User: The target is a bacterial cupin type-2 domain-containing protein: MPHPNKIDFSAIEWISPMPGVRFKRHVVGNKQLRLVEYSREFAEPDWCVKGHTGYVIDGELEIDFDGTPVLYNTGDAINIPAGEENRHKAKILSEKATVFLSEDV
The starting binder is a nanobody: QVQLVESGGGLVQAGGSLRLSCAASGLTFSGFSVGWFRQAPGKEREFVAAIFSSGIILYADSVKGRFTISRDNSKNTQYLQMNSLKPEDTAVYYCAAVPSGGSFAEMLEPYWGQGTQVTVSS

In silico complex, binder last:
Amino acid sequence: MPHPNKIDFSAIEWISPMPGVRFKRHVVGNKQLRLVEYSREFAEPDWCVKGHTGYVIDGELEIDFDGTPVLYNTGDAINIPAGEENRHKAKILSEKATVFLSEDV
Amino acid sequence: QVQLVESGGGLVQAGGSLRLSCAASGLTFSGFSVGWFRQAPGKEREFVAAIFSSGIILYADSVKGRFTISRDNSKNTQYLQMNSLKPEDTAVYYCAAVPSGGSFAEMLEPYWGQGTQVTVSS
């Protein structure tokens, strides 16, 4: 049995919830850990008000915070608190982008 | 108590059409993102179409031009019109709804229906 404190994403199936995004998901209690792959065709249709903590593994994305665009690149950390005041939409500037996220569920 | 109930599934020949309905109780679809997913035997559930709370509509590439999602807020019902059906569209179709501020992209706590079978014969 794998050690409980290690998540082997290679053993987890992809979920493709809409065009331009797929992810692997592991839920522990009230948190989920995701390995997310975006393509350039991804378009965030709604403002998201959920919190995200994470890291850009590879690629370039722009996160629009209620009209203020912020550029994220490989090596940048993501720390978005939940709430309407931090509503955001992601746009993918590279052909693909890979992000690790930890999120409350 | 929230319930989503699908109807309109059945057996149809390739090239035919079906219209699926999903009626909700215990929630009001206005202000939700609503959508349809499908699952074929031995495969994972996959996205088909959605109307987001913003009003934007998205379709999976495999159904673009053939399927149309719509909703009637006065009946608290969403619809999936499926035209030019192919055998590969055979699946159980699930209605889904996500509260405003969430997204199907995150798959956080959607409400699901029980599913309705669509079978397309060659």
């Amino acid at each position: 049995m794998p050690h409980p404190n290690k998540i082997d994403f290679s053993a987890i199936e992809w979920i493709s919830p809409m065009p331009g995004v797929r992810f692997k998901r592991h839920v522990v209690g009230n948190k989920q850990l995701r390995l997310v792959e975006y393509s350039r065709e991804f378009a965030e249709p709604d403002w998201c008000v959920k919190g995200h903590t994470g890291y850009v593994i590879d690629g370039e994305l722009e996160i629009d915070f209620d009209g203020t665009p912020v550029l994220y690149n490989t090596g940048d950390a993501i720390n978005i608190p939940a709430g309407e005041e931090n509503r955001h939409k992601a746009k993918i500037l590279s052909e693909k982008a890979t992000v690790f996220l930890s999120e409350d569920v | 108590q929230v319930q989503l109930v699908e109807s309109g599934g059945g057996l149809v020949q390739a090239g035919g059409s079906l219209r699926l309905s999903c009626a909700a109780s215990g929630l009001t679809f206005s202000g939700f993102s609503v959508g349809w997913f499908r699952q074929a035997p031995g495969k994972e559930r996959e996205f088909v179409a959605a109307i987001f709370s913003s009003g934007i509509i998205l379709y999976a590439d495999s159904v673009k031009g053939r399927f149309t999602i719509s909703r009637d807020n006065s009946k608290n019902t969403q619809y999936l019109q499926m035209n030019s059906l192919k055998p590969e569209d055979t699946a159980v179709y699930y209605c889904a709804a996500v509260p405003s501020g969430g997204s199907f992209a995150e798959m956080l706590e959607p409400y699901w229906g029980q599913g309705t079978q669509v079978t397309v014969s060659s």
Where do they meet?

Reply: The binder's CDR2 sits against the target's Pro45–Asp46 loop, its framework covers target Pro17–Pro19, and CDR3 reaches target Phe23, Arg34, Phe42 and Lys50. Numbering is sequential along each chain, not an antibody scheme. All structures and substitution effects here are computed predictions, not measurements.

User: What do Phe52→Met and Tyr59→Leu do in the binder's CDR2? Phe52 packs against target Met18, Pro45 and Asp46, while Tyr59 grazes Pro19.

Reply: The pair gives a poorer predicted binder, with no reliable placement. Losing either aromatic ring could be responsible.

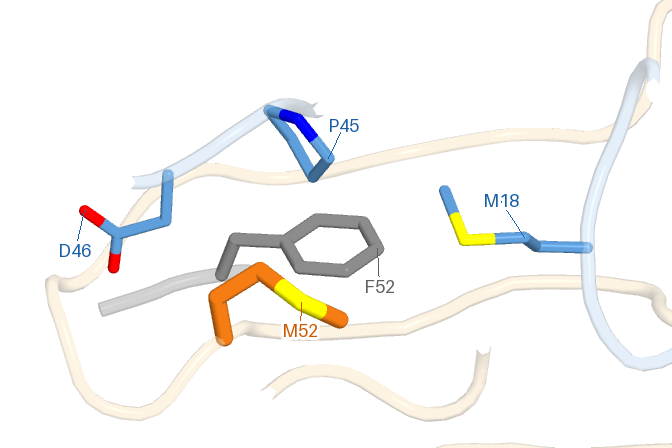
Phe52→Met beside target Met18, Pro45 and Asp46, with the old side chain gray, the new one orange and target residues blue. In every panel, a dashed line is a polar contact in that particular model; the text counts only contacts that most of the models share.

User: And Ser54→Gly with Gly102→Pro? Ser54 hydrogen-bonds to target Asp46 and the Pro45 backbone; Gly102, in CDR3, brushes Asp46 and Lys50.

Reply: Together they are expected to hurt, and the pose becomes uncertain. Glycine removes a bonding hydroxyl and proline restricts the backbone; either might matter.

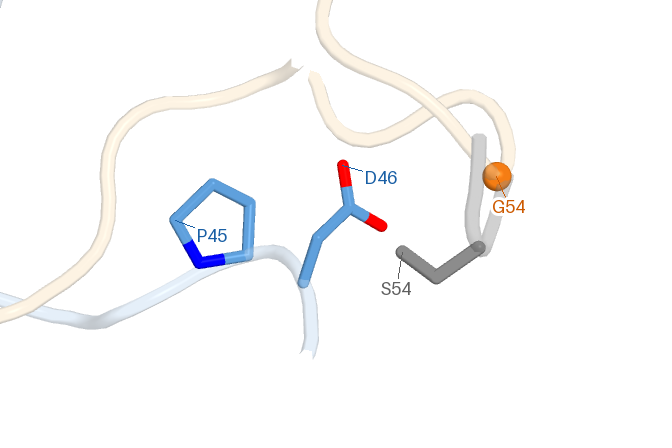
Ser54→Gly with target Pro45 and Asp46.

User: Gly101 makes a backbone hydrogen bond with target Val49. What about Gly101→Ser?

Reply: It is predicted to be tolerated, leaving the start as the current lead. Serine rests against target Asp46 instead. Binder Glu106 gains a salt bridge to target Arg34 as binder Ala105 loses its bond there, perhaps an even trade.

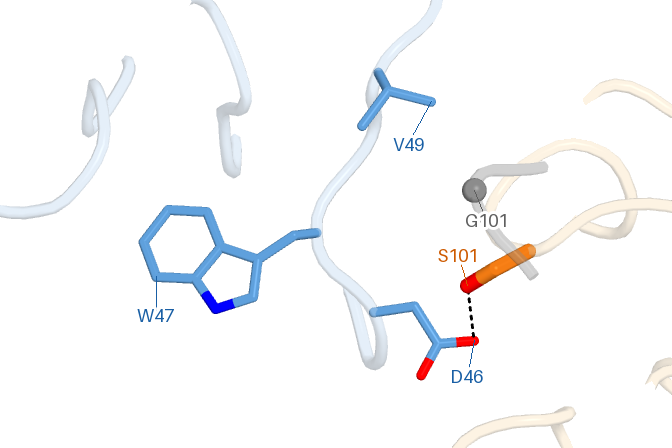
Gly101→Ser with target Asp46, Trp47 and Val49.

User: Does Ser54→Glu alter things, given serine's bonds to target Pro45 and Asp46?

Reply: Predicted binding hardly changes. Glutamate keeps the backbone bond to target Asp46, hydrogen-bonds to Trp47 and pairs with Lys89, which may offset serine's lost bonds.

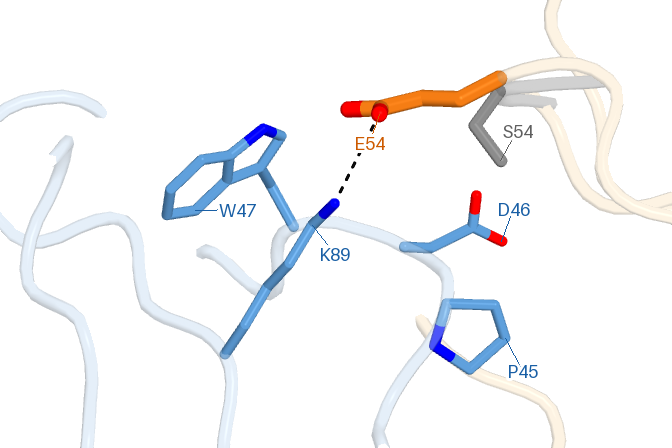
Ser54→Glu with target Pro45, Asp46, Trp47 and Lys89.

User: How about Ser53→Arg with Phe104→Ile? Ser53 hydrogen-bonds to target Asp46, and Phe104 skims Pro17.

Reply: The combination is predicted to be neutral. Arginine lies against target Asp46, keeps its backbone bond there and bonds to the Trp47 backbone; isoleucine still skims Pro17. Binder Ala105 loses its bond to target Arg34, possibly cancelling any gain.

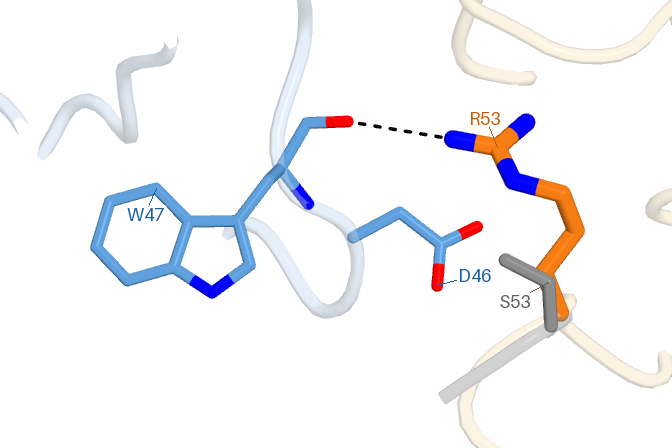
Ser53→Arg with target Asp46 and Trp47.

User: What if Phe52→Met comes alone, replacing the ring against target Met18, Pro45 and Asp46?

Reply: This is expected to be a weaker binder, with no dependable pose. The substitution suffices to do harm, probably because a flexible chain cannot replace that broad, flat surface.

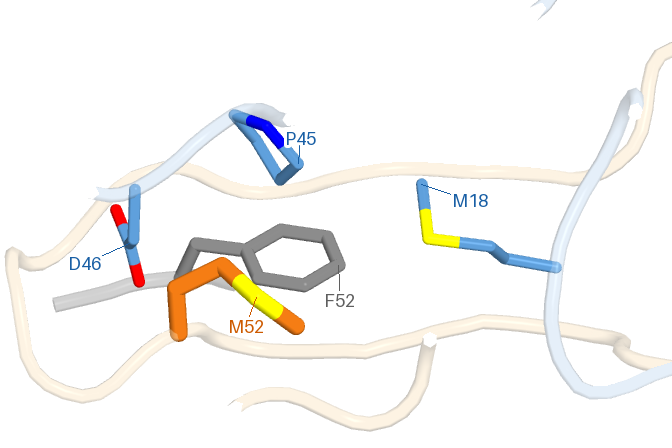
Phe52→Met with target Met18, Pro45 and Asp46.

User: Glu106 packs against target Lys50, near the like-charged Glu103. What does Glu106→Thr do?

Reply: Little change is predicted. Threonine only brushes target Gln32, Arg34, His52 and Glu103, so reduced repulsion may balance lost packing.

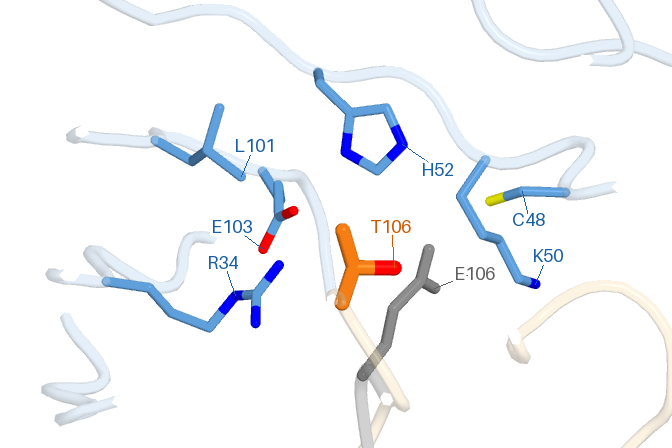
Glu106→Thr with target Arg34, Lys50, His52 and Glu103.

User: And Ala105→Leu? Alanine touches target Met18 and Phe42, and its backbone bonds to Arg34.

Reply: Leucine is predicted to be tolerated, with no clear gain. It keeps those contacts and reaches target Glu44, suggesting there is room but little reward for hydrophobic bulk.

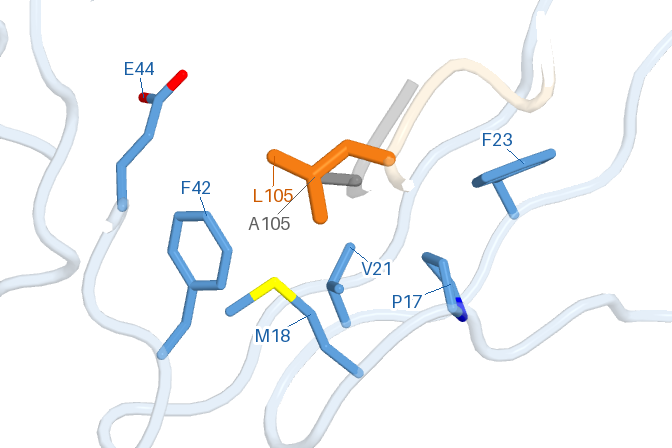
Ala105→Leu with target Met18, Phe42 and Glu44.

User: What happens with Ser54→His, where serine bonds to target Pro45 and Asp46?

Reply: It is predicted to be severely damaging, and no convincing complex emerges. Since glutamate fits, size alone is an unlikely cause; the rigid ring may suit this loop poorly.

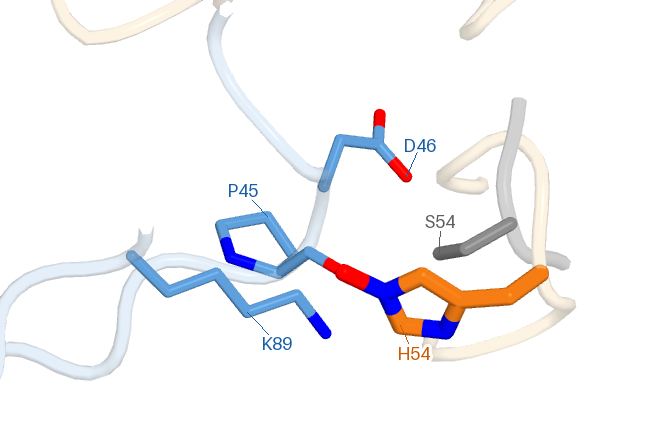
Ser54→His with target Pro45, Asp46 and Lys89.

User: Glu106→Asp shortens the side chain lying by target Lys50 and Glu103. How does it fare?

Reply: It is a better predicted binder and becomes the current lead. Aspartate remains near target Glu103 but forms a salt bridge with Arg34. The shorter chain probably positions the charge well, while threonine has none to offer.

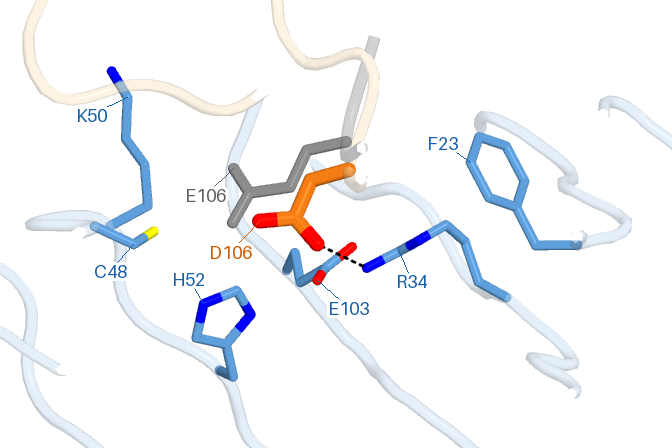
Glu106→Asp with target Arg34, Lys50 and Glu103.

User: Next are Phe104→Val and Met107→Leu. Phe104 grazes target Pro17 and Met18; Met107 packs against Pro17 and Phe23.

Reply: They are expected to hurt badly, leaving the binder's position unresolved. Branched leucine may fit worse than methionine, though valine could also be responsible.

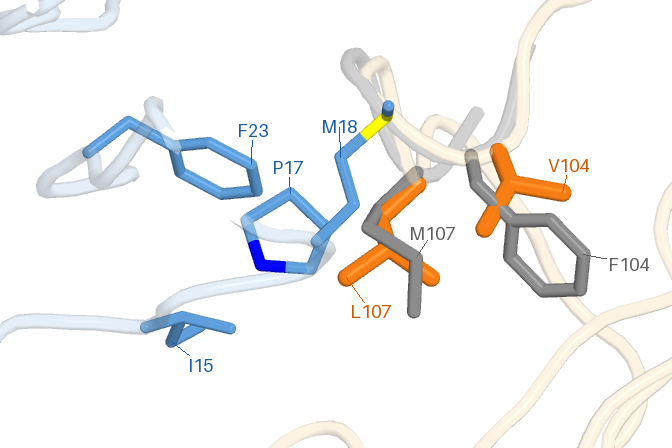
Met107→Leu and Phe104→Val with target Ile15, Pro17, Met18 and Phe23.

User: And Phe52→Leu with Ser54→Met? Phe52 covers target Met18, Pro45 and Asp46, and Ser54 bonds to Asp46.

Reply: The result is a far poorer predicted binder without a trustworthy pose. Losing both ring and hydroxyl plausibly loosens CDR2's hold.

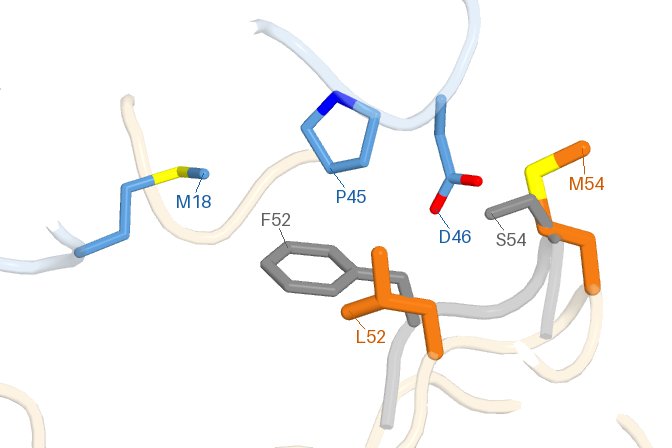
Phe52→Leu and Ser54→Met with target Met18, Pro45 and Asp46.

User: What about Gly101→Ser with Ala105→Lys? Gly101 bonds to the target's Val49 backbone, and Ala105 touches Met18 and Phe42.

Reply: This pair is predicted to be advantageous, and both enter the current lead. Lysine packs against target Phe42 and forms a salt bridge with target Glu44, while serine just brushes Lys50. The new charge pair is a plausible cause, but lysine is not assessed alone.

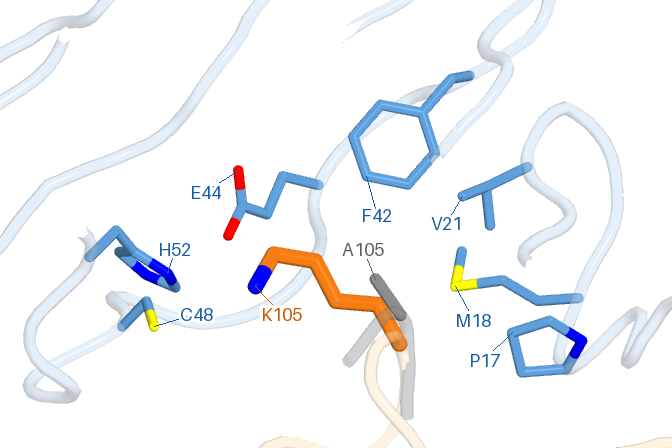
Ala105→Lys with target Met18, Phe42 and Glu44.

User: How do Phe52→Asn and Phe104→Tyr fare? Phe52 now rests on target Met18 and Pro45, and Phe104 skims Pro17.

Reply: A much weaker binder is expected, with no settled placement. Small, polar asparagine probably suits that hydrophobic patch poorly, although tyrosine may contribute.

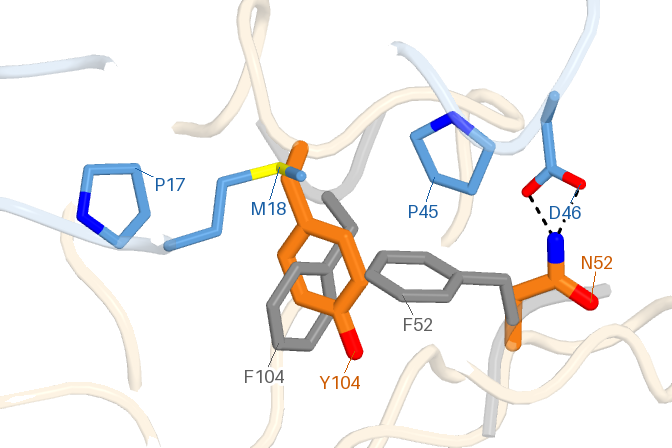
Phe52→Asn and Phe104→Tyr with target Pro17, Met18, Pro45 and Asp46.

User: And Ser53→Arg by itself, replacing the serine bonded to target Asp46?

Reply: It is expected to help greatly and joins the current lead. Arginine packs against target Asp46, forms a salt bridge with it and bonds to the Trp47 backbone. That bridge, a likely source of the gain, is absent from the earlier Arg53 design, whose CDR3 differs.

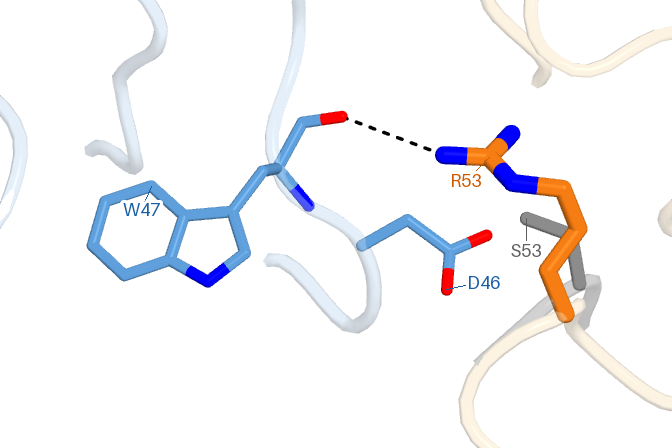
Ser53→Arg with target Asp46 and Trp47.

User: What of Ser33→Asp with Leu108→Phe? Ser33, in CDR1, hydrogen-bonds to target Asp46; Leu108 packs against target Gln32, Lys50, Glu103 and Val105.

Reply: The prediction is for heavy damage. Phenylalanine keeps leucine's partners, but aspartate puts a negative charge beside target Asp46, and binder Arg53 loses its salt bridge. Repulsion seems likely, though the substitutions are not separated.

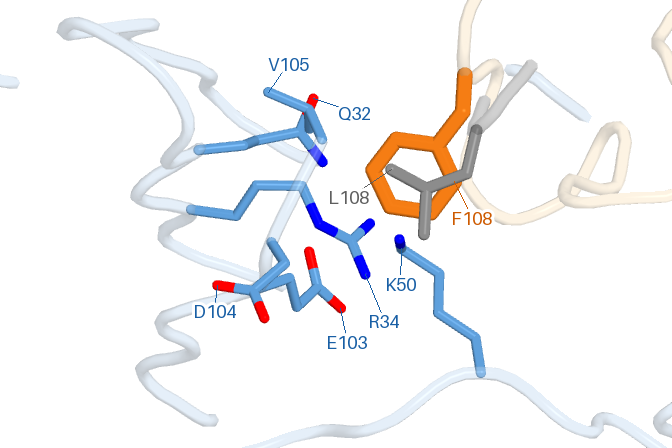
Leu108→Phe with target Gln32, Lys50, Glu103 and Val105.

User: And Ser101→Met, where serine lightly touches target Val49 and Lys50?

Reply: That makes a much poorer predicted binder. Methionine packs against target Val49, but binder Glu109 loses its salt bridge to target Lys50, and binder Met107 its backbone bond to target Arg25. The bulk may displace CDR3.

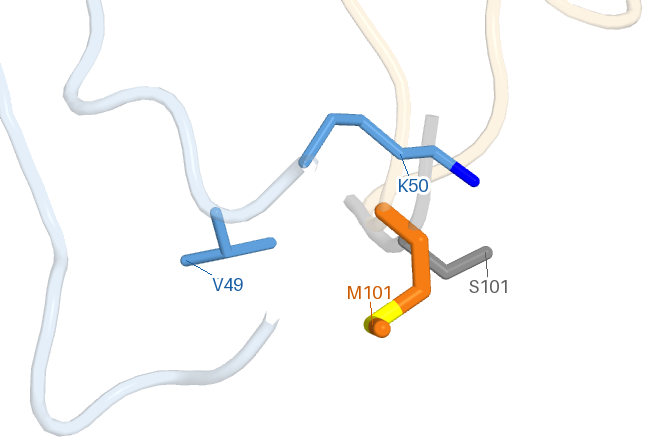
Ser101→Met with target Val49 and Lys50.

User: Which design is best overall?

Reply: The one carrying Ser53→Arg, Gly101→Ser, Ala105→Lys and Glu106→Asp is a far better predicted binder than the start, with a confidently modelled interface: QVQLVESGGGLVQAGGSLRLSCAASGLTFSGFSVGWFRQAPGKEREFVAAIFRSGIILYADSVKGRFTISRDNSKNTQYLQMNSLKPEDTAVYYCAAVPSSGSFKDMLEPYWGQGTQVTVSS

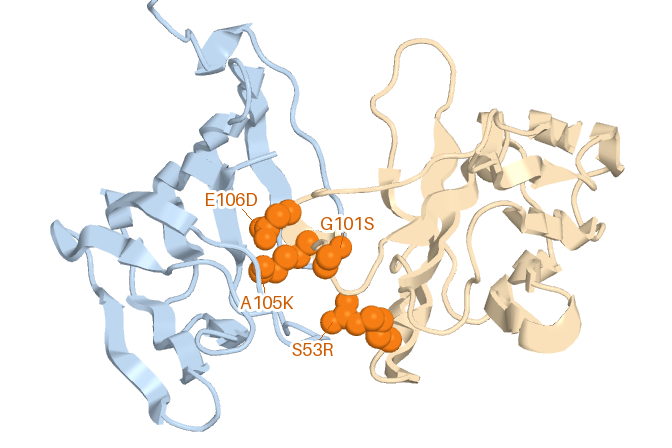
The final complex, with the target pale blue, the binder pale orange and the changed side chains as orange spheres.

User: What does this target want from a binder?

Reply: The predictions favor complementary charges around a hydrophobic center. Binder Arg53 pairs with target Asp46, supported by hydrogen bonds from binder Ser33 and Ser54. In CDR3, Lys105 pairs with target Glu44, Asp106 with target Arg34, and Glu109 with target Lys50.

For packing, they favor the binder's aromatic Phe52 against target Met18 and Pro45. The best design also keeps binder Phe47 over target Pro17–Pro19 and Met107 against target Pro17 and Phe23, though neither is changed alone.

Binder position 101 is best kept small, and position 54 accepts serine or glutamate. The predictions argue against losing the ring at 52, histidine at 54, methionine at 101 and, less certainly, an acid at 33.